# Minibinder edits at the helical face of an Orientia tsutsugamushi tetratricopeptide repeat protein

The binder covers a largely helical surface of a tetratricopeptide repeat protein from Orientia tsutsugamushi, where nonpolar and aromatic side chains lie beside asparagines and aspartates. All structures and binding effects described here are computed, and none comes from experiment.

Target sequence (possibly one domain of the protein): MFKYRPDFLDAYNNKGTALYILEQYQDAIENFDFDIKYQPDFSDAYNNKGIALNKLRQHQEAVESCNLAIKYDSDNVYAYQLANELAKKIKKSNLRIITD

Starting 75-residue minibinder: DEEEEEAADLPSDEEAAQEYVQEALARLLEEIRAKGPSSEERVDRLAEALAEIQEELRSKGLRPRDLMPFLINFF

In silico complex, binder last:
């Protein structure tokens, strides 16, 4: 049911979140990327990366990360919310609409 | 964003967890803003505060929560 994950991956997620609070978005992304490296199917890490990328105004990369979050957990409502926000910011000719 | 009809017991656990997280994050963010300057050594302290919130959820019998999405409401 739940996957067990090593405690150090929780530490990377919390450190990334702390860096996000301190507005150090690139460093936050590096911590979420480390989380993804060791648990590549962890939806939350992809969504968190997307949130930080959106703050850096890297919207296309944020959408790609949101798509992976949805891929690995189709019930991750926060990923759908972020994707909808990003879709409004990005021209549709270059981006698939995720709301369908 | 539509309200859902649910059994009387089911939404209370999830709503309690969400309410606790929102209040705990609000207090944490207030403390960070009140102390003012960003600091590299505060990353570890803040990460510990986040872990304490998650442990409190666990001690209440609630599912551990990723706290990052709730921060969107504060930024």
């Amino acid at each position: 049911m739940f996957k067990y994950r090593p405690d150090f991956l929780d530490a990377y997620n919390n450190k990334g979140t702390a860096l996000y609070i301190l507005e150090q978005y690139q460093d936050a992304i590096e911590n979420f990327d480390f989380d993804i490296k060791y648990q590549p199917d962890f939806s939350d890490a992809y969504n968190n990366k997307g949130i930080a990328l959106n703050k850096l105004r890297q919207h296309q990369e944020a959408v790609e990360s949101c798509n992976l979050a949805i891929k690995y957990d189709s019930d991750n409502v926060y990923a759908y919310q972020l994707a909808n926000e990003l879709a409004k910011k990005i021209k549709k000719s270059n981006l698939r609409i995720i709301t369908d | 964003d539509e309200e859902e009809e649910e059994a009387a017991d089911l939404p209370s656990d999830e709503e309690a967890a969400q309410e606790y997280v929102q209040e705990a994050l609000a207090r944490l963010l207030e403390e960070i803003r009140a102390k003012g300057p960003s600091s590299e050594e505060r990353v570890d302290r803040l990460a510990e505060a986040l872990a304490e919130i998650q442990e409190e959820l666990r001690s209440k019998g609630l599912r551990p929560r990723d706290l990052m999405p709730f921060l969107i409401n504060f930024f």

Initially, binder helix 3 lies along target residues Asn14 to Leu22, while helix 4 reaches toward target Asn48, Ile51 and Tyr78. Each step edits the parent sequence, meaning the best design so far. Residues belong to the binder unless assigned to the target.

## Step 1: Leu50Val + Met68His

The Leu50Val + Met68His variant's predicted affinity sinks below that of the parent sequence. Leu50 in helix 3 covers target Asn14, Thr17 and Ala18, whereas valine reaches only Asn14. Met68 in helix 4 nestles among target Thr17, Tyr20, Phe32, Asn48 and Ile51. Histidine keeps Thr17 but otherwise turns to hydrogen bonds with target Asn13 and Asn14, which apparently cannot replace the lost packing.

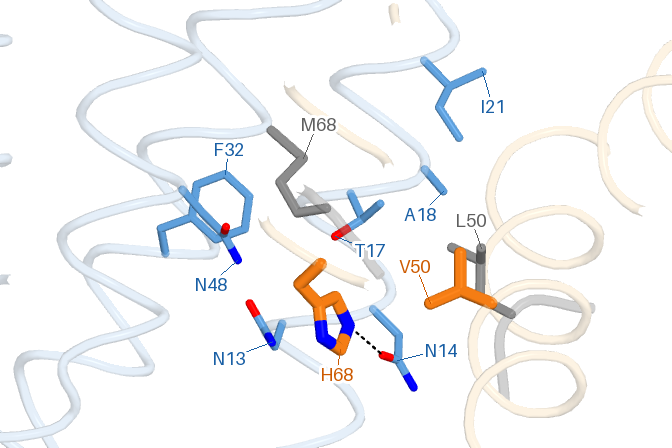
Met68His and Leu50Val near target Asn13, Asn14 and Thr17, with old side chains gray, new ones orange and target residues blue. These views use one predicted model apiece and draw its polar contacts as dashes; the discussion ignores those that don't recur across predictions.

## Step 2: Glu40Trp + Leu46Met

For Glu40Trp + Leu46Met, the model expects binding to fall. Both lie in helix 3, where position 40 makes no lasting contact before or after. Methionine keeps Leu46's contacts with target Ala18 and Ile21 but loses Leu22, suggesting that branched leucine fits this nonpolar patch better.

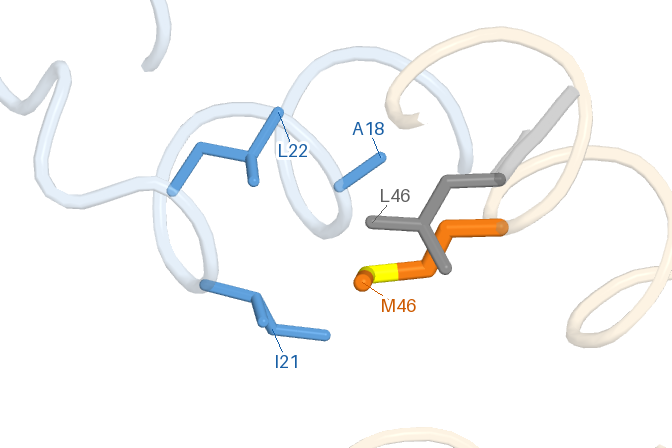
Leu46Met beside target Ala18, Ile21 and Leu22.

## Step 3: Ser39Asp + Arg42Met

The Ser39Asp + Arg42Met variant is predicted to associate about as readily as the parent sequence, which is retained. These helix 3 positions are peripheral: residue 39 stays clear of the target, and methionine gives up only Arg42's glancing contact with target Leu22.

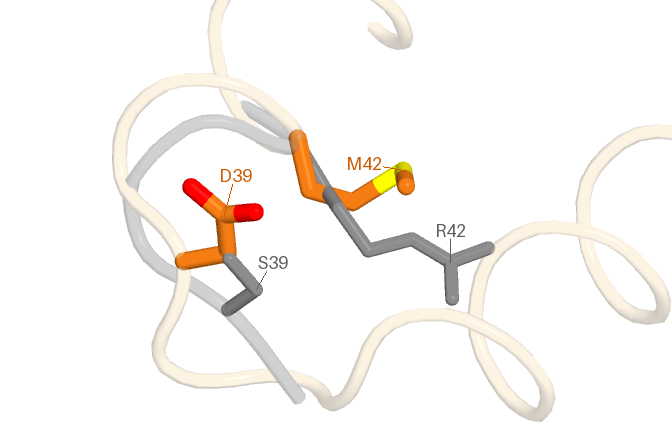
Arg42Met and Ser39Asp, with no target residue near enough to draw.

## Step 4: Leu46Glu + Ala51Gly

Leu46Glu + Ala51Gly is predicted to be a severe impairment. No reliable binding arrangement emerges. Glutamate would bring charge against target Ala18, Ile21 and Leu22, while glycine, replacing an alanine that grazes target Asn14, may loosen helix 3.

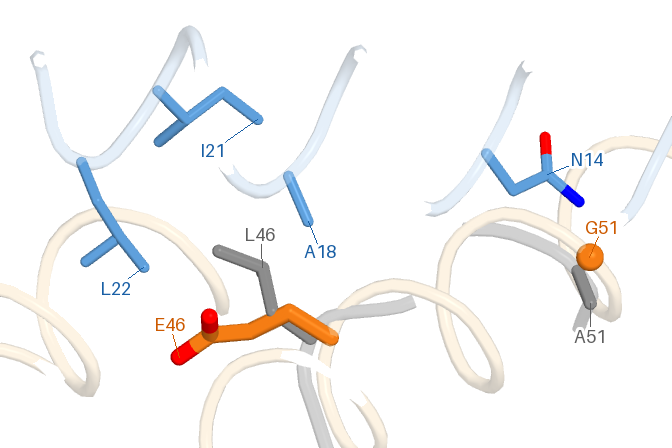
Leu46Glu and Ala51Gly with target Asn14, Ala18, Ile21 and Leu22.

## Step 5: Met68Glu + Leu71Phe

The computed call on Met68Glu + Leu71Phe is unfavorable. The binder shifts, and neither new helix 4 side chain holds a contact. Met68's pocket is vacated, and Leu71's packing against target Tyr20 and Ile21 disappears. A carboxylate probably suits that largely nonpolar pocket poorly.

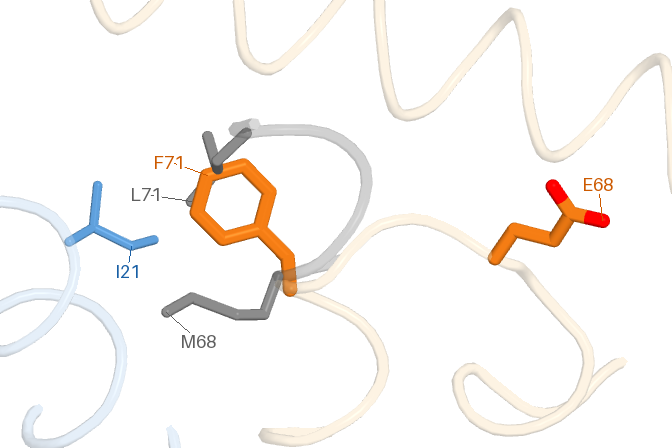
Met68Glu and Leu71Phe near target Ile21, with the old binder overlaid on the new pose.

## Step 6: Met68Phe + Leu71Lys

In summary, Met68Phe + Leu71Lys is a large predicted setback. The complex cannot be modelled with confidence. A rigid ring may not fit where methionine bends, and lysine would put charge beside target Tyr20 and Ile21.

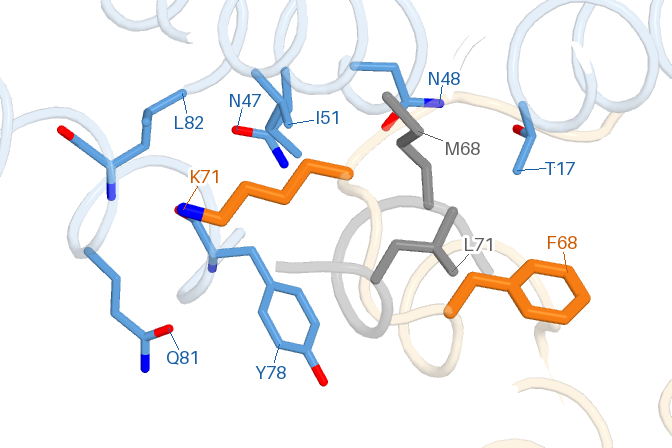
Met68Phe and Leu71Lys overlaid on the earlier pose, near target Thr17, Asn48, Ile51 and Tyr78.

## Step 7: Leu50Arg + Met68Ile

The Leu50Arg + Met68Ile variant's predicted affinity drops far below that of the parent sequence. No dependable pose is found. Arginine would crowd a large charged group against target Thr17 and Ala18, and isoleucine, though nonpolar, lacks methionine's reach.

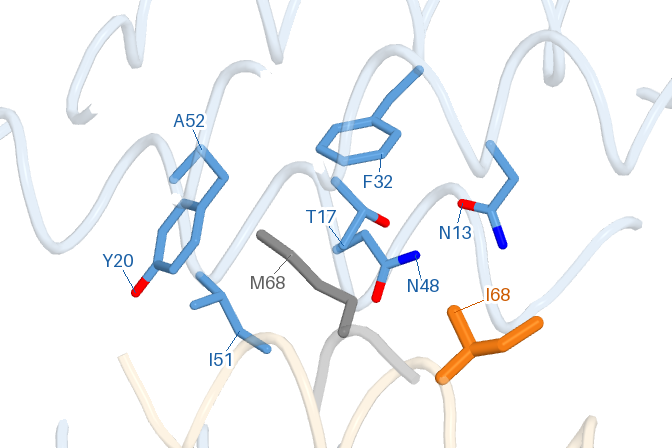
Met68Ile among target Thr17, Tyr20, Phe32, Asn48 and Ile51.

## Step 8: Met68Tyr + Leu71Phe

For Met68Tyr + Leu71Phe, binding is expected to weaken. In a shifted pose, tyrosine only brushes target Asn13, and phenylalanine rests on target Thr17 instead of Tyr20 and Ile21. The paired rings seem unable to occupy the original sites.

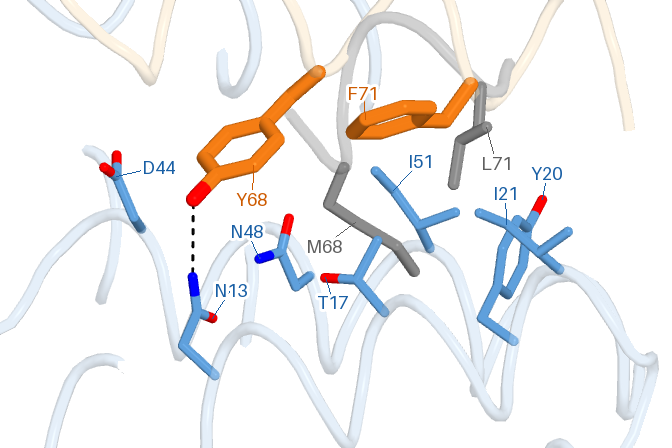
Met68Tyr and Leu71Phe near target Asn13, Thr17, Tyr20 and Ile21.

## Step 9: Ile32Val + Arg65Ile

The Ile32Val + Arg65Ile variant is predicted to associate about as readily as the parent sequence and is not carried forward. In helix 2, residue 32 trades a marginal contact with target Leu22 for packing against Ile21. In helix 4, residue 65 loses only a light touch on target Tyr78.

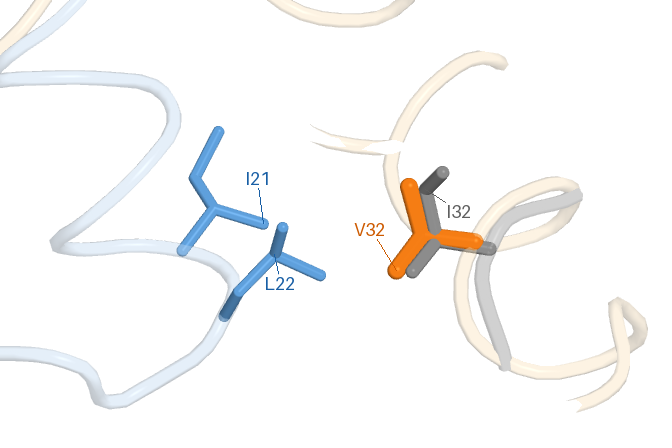
Ile32Val beside target Ile21 and Leu22.

## Step 10: Met68Lys + Phe75Tyr

Modelling makes Met68Lys + Phe75Tyr a probable impairment. The binder moves, and lysine lies against target Tyr78, outside methionine's pocket. Phe75, in the terminal loop, covers target Tyr20 and Ile21, whereas tyrosine merely skims Tyr20 and Lys55. New salt bridges from Arg65 to target Asp44 and Asp73 apparently do not compensate.

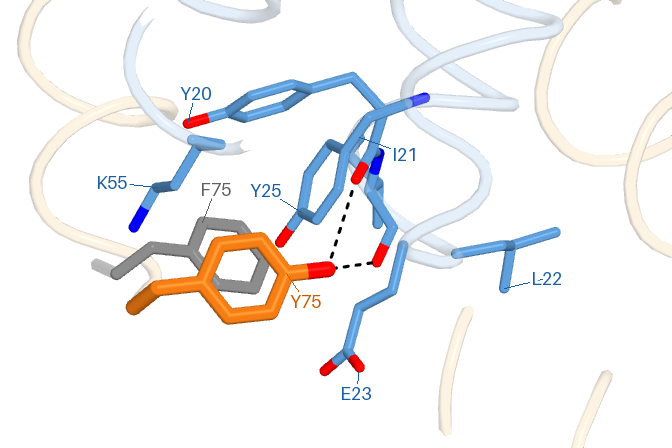
Phe75Tyr near target Tyr20, Ile21 and Lys55.

## Step 11: Leu28Val + Pro64Arg

The computed call on Leu28Val + Pro64Arg is favorable, and the variant becomes the parent sequence. Neither position, in helices 2 and 4 respectively, holds a target contact before or after. Nearby Arg65 gains a salt bridge to target Asp10 and packing against target Phe42, while Leu71 and Phe75 lose target Tyr20. The benefit seems indirect, perhaps because removing proline lets helix 4 adjust.

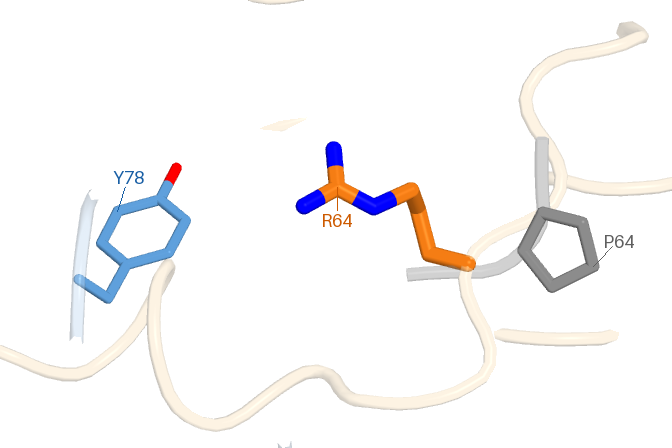
Pro64Arg with target Tyr78.

## Step 12: Asp44Glu + Pro69Ala

Asp44Glu + Pro69Ala amounts to a predicted improvement and is carried forward. Binder residue 44, in helix 3, stays off the target, and alanine preserves Pro69's contact with target Tyr78 from helix 4.

The pose changes, however. Leu50 now also reaches target Ile21, and Arg64 meets target Asn13 and takes over the salt bridge to target Asp10. In this new parent sequence, Arg65 pairs with target Asp44 and Asp73. Better charge pairing may explain the gain, though neither edit is isolated.

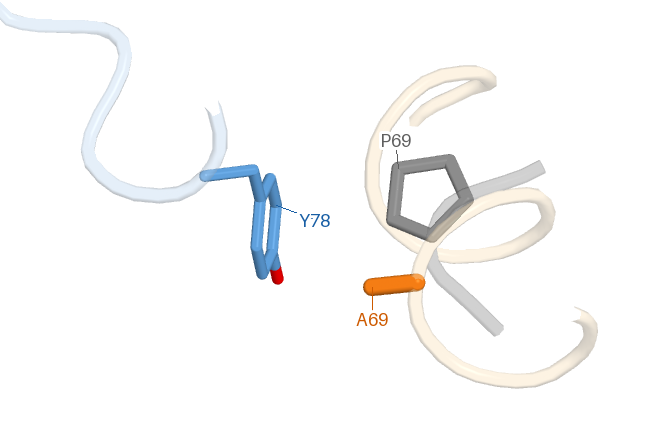
Pro69Ala beside target Tyr78.

## Step 13: Leu25Ala + Met68Leu

The Leu25Ala + Met68Leu variant's predicted affinity falls far below that of the parent sequence. Alanine removes a helix 2 contact with target Ile21, which Leu50 also loses. Leucine at 68 keeps target Tyr20 and Asn48 and adds Thr17 and Phe32, but misses Ile51. Phe75 loses its backbone hydrogen bond to target Lys55. Even an occupied pocket, it appears, does not ensure a good overall fit.

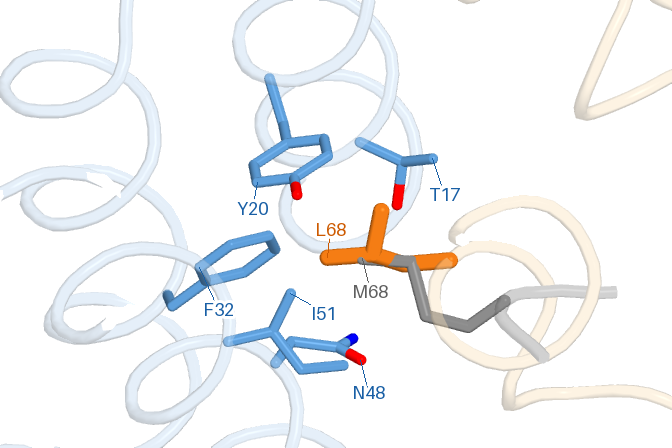
Met68Leu among target Thr17, Tyr20, Phe32, Asn48 and Ile51.

## Step 14: Leu25Ala + Phe75Met

For Leu25Ala + Phe75Met, the model expects binding to decline. Residue 25 again loses target Ile21. Methionine at 75 contacts target Tyr20 and Ile21 but lacks the backbone hydrogen bond to Lys55. The deficit is smaller than in step 13, suggesting that Met68Leu is the costlier partner for Leu25Ala.

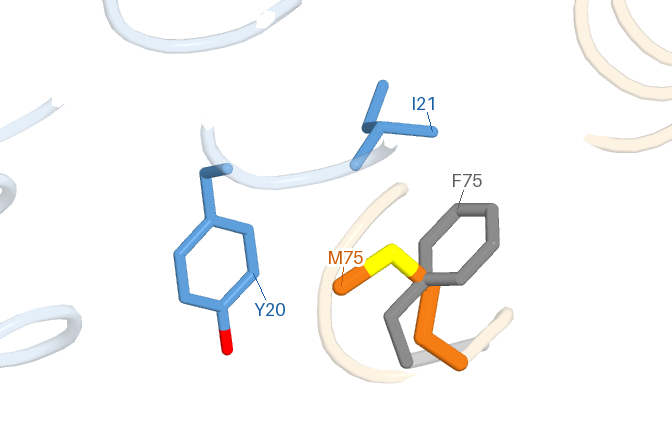
Phe75Met beside target Tyr20 and Ile21.

## Step 15: Leu29Glu + Leu50Arg

The Leu29Glu + Leu50Arg variant is predicted to associate far less readily than the parent sequence. As with Leu50Arg earlier, no credible complex results. Leu29 in helix 2 grazes target Ile21, and Leu50 spans target Asn14, Thr17, Ala18 and Ile21, so both edits would bring charge to a mostly nonpolar surface.

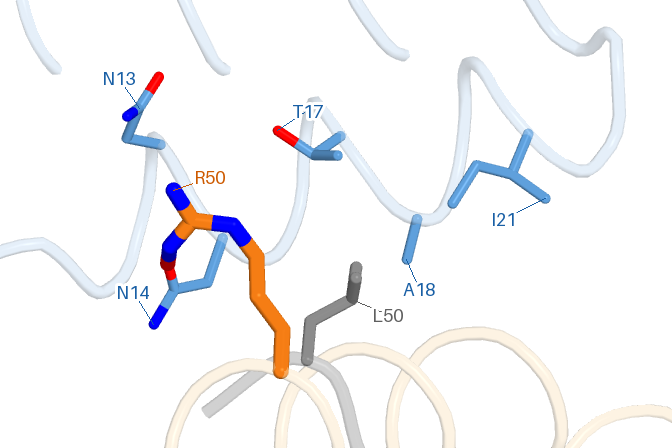
Leu50Arg near target Asn14, Thr17, Ala18 and Ile21.

## Step 16: Arg42Ala + Arg65Ser

Arg42Ala + Arg65Ser is a probable impairment in the model. Residue 42 still grazes target Leu22. Serine loses Arg65's salt bridges to target Asp44 and Asp73 and its packing against target Asn76 and Tyr78, and the binder shifts. Arg65 was dispensable in step 9, but seems to matter now that it reaches these aspartates.

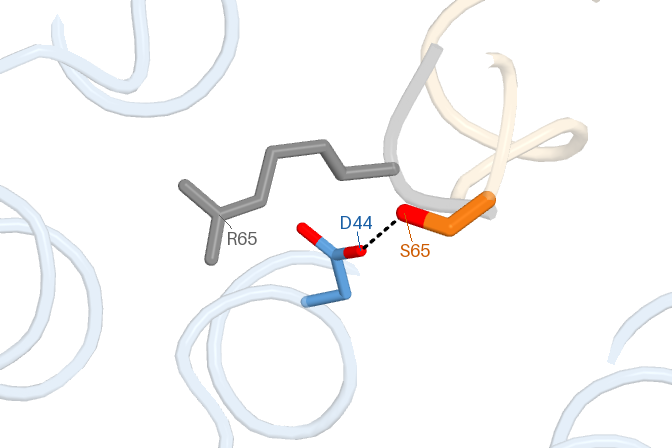
Arg65Ser near target Asp44, with the old binder overlaid on the new pose.

## Step 17: Val43Ala + Arg65Glu

The computed call on Val43Ala + Arg65Glu is unfavorable. In helix 3, alanine retains valine's contacts with target Lys15 and Leu19. Glutamate at 65 holds no contact, plausibly repelled by the aspartates that arginine engaged. Arg64 also loses its salt bridge to target Asp10.

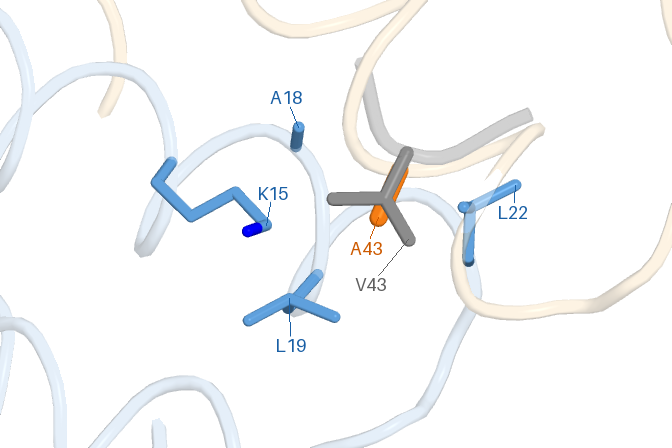
Val43Ala near target Lys15, Ala18, Leu19 and Leu22.

## Step 18: Arg42Thr + Gln54Leu

In summary, Arg42Thr + Gln54Leu is a predicted improvement, and it becomes the parent sequence. Threonine settles against target Leu22, which arginine only skimmed. Further along helix 3, Gln54 has already lost its initial hydrogen bond to target Asn14, and leucine lightly contacts target Asp10 and Asn14. Closer packing at these edges may help, but the credit cannot be divided.

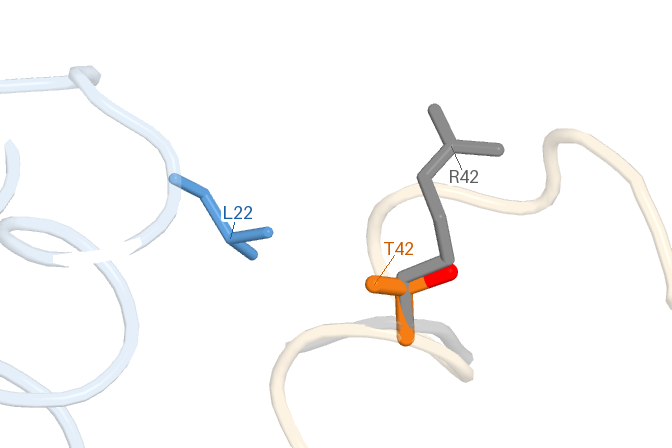
Arg42Thr beside target Leu22.

## Step 19: Val43Phe + Leu71Glu

The Val43Phe + Leu71Glu variant's predicted affinity sinks far below that of the parent sequence. The binder cannot be placed reliably. Phenylalanine may be too bulky beside target Lys15 and Leu19, and glutamate would replace a nonpolar contact with target Ile21 by a charge.

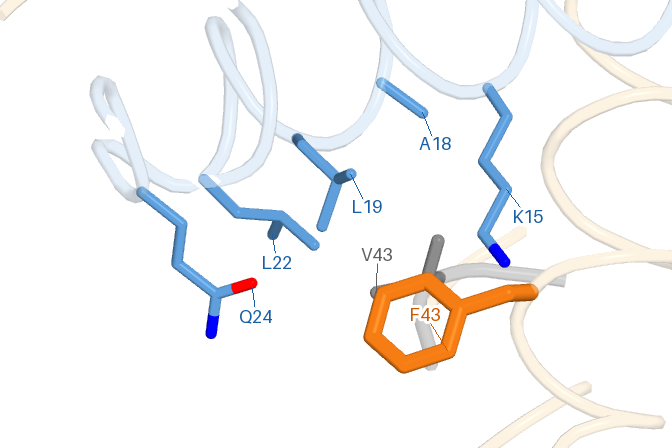
Val43Phe near target Lys15, Ala18, Leu19 and Leu22.

## Final design and target preferences

The best design comes from step 18 and carries Leu28Val + Arg42Thr + Asp44Glu + Gln54Leu + Pro64Arg + Pro69Ala. Its interface is confidently modelled, and its predicted binding is far better than that of the starting design.

Final sequence: DEEEEEAADLPSDEEAAQEYVQEALARVLEEIRAKGPSSEETVERLAEALAEILEELRSKGLRRRDLMAFLINFF

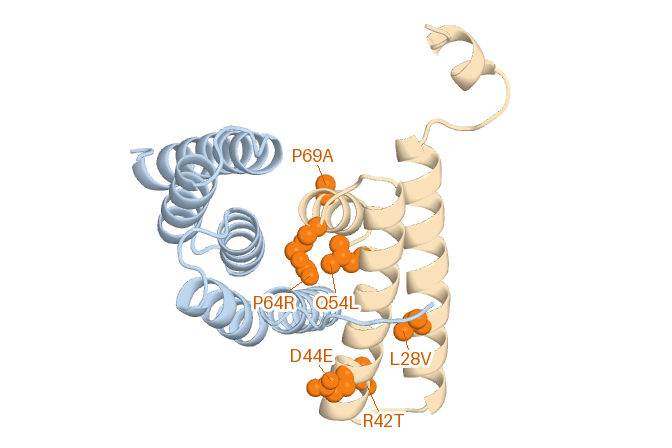
The final complex, with the target pale blue, the binder pale orange and side chains differing from the start as orange spheres.

The predictions favor a nonpolar cover over target Ile21 and its neighbors, supplied by Leu25, Leu29, Leu46, Leu50, Leu71 and Phe75. Compact Val43 and Thr42 extend it toward target Leu19 and Leu22. Flexible Met68 lies against target Tyr20, Asn48 and Ile51, and every variant replacing it is predicted to bind less well.

Along the acidic rim, the predictions favor arginine. Arg58 and Arg64 pair with target Asp10, and Arg65 with target Asp44 and Asp73. Arg64 also hydrogen-bonds to target Asn13 and Asn14, while Asp66 and Ala69 engage target Tyr78.

Because edits come in pairs, individual preferences remain inferences. The predictions argue against charge at binder positions 46, 50, 68 and 71, aromatic rings at 43, 68 and 71, shorter side chains at 25 and 50, and removing Arg65 once it reaches the target's aspartates.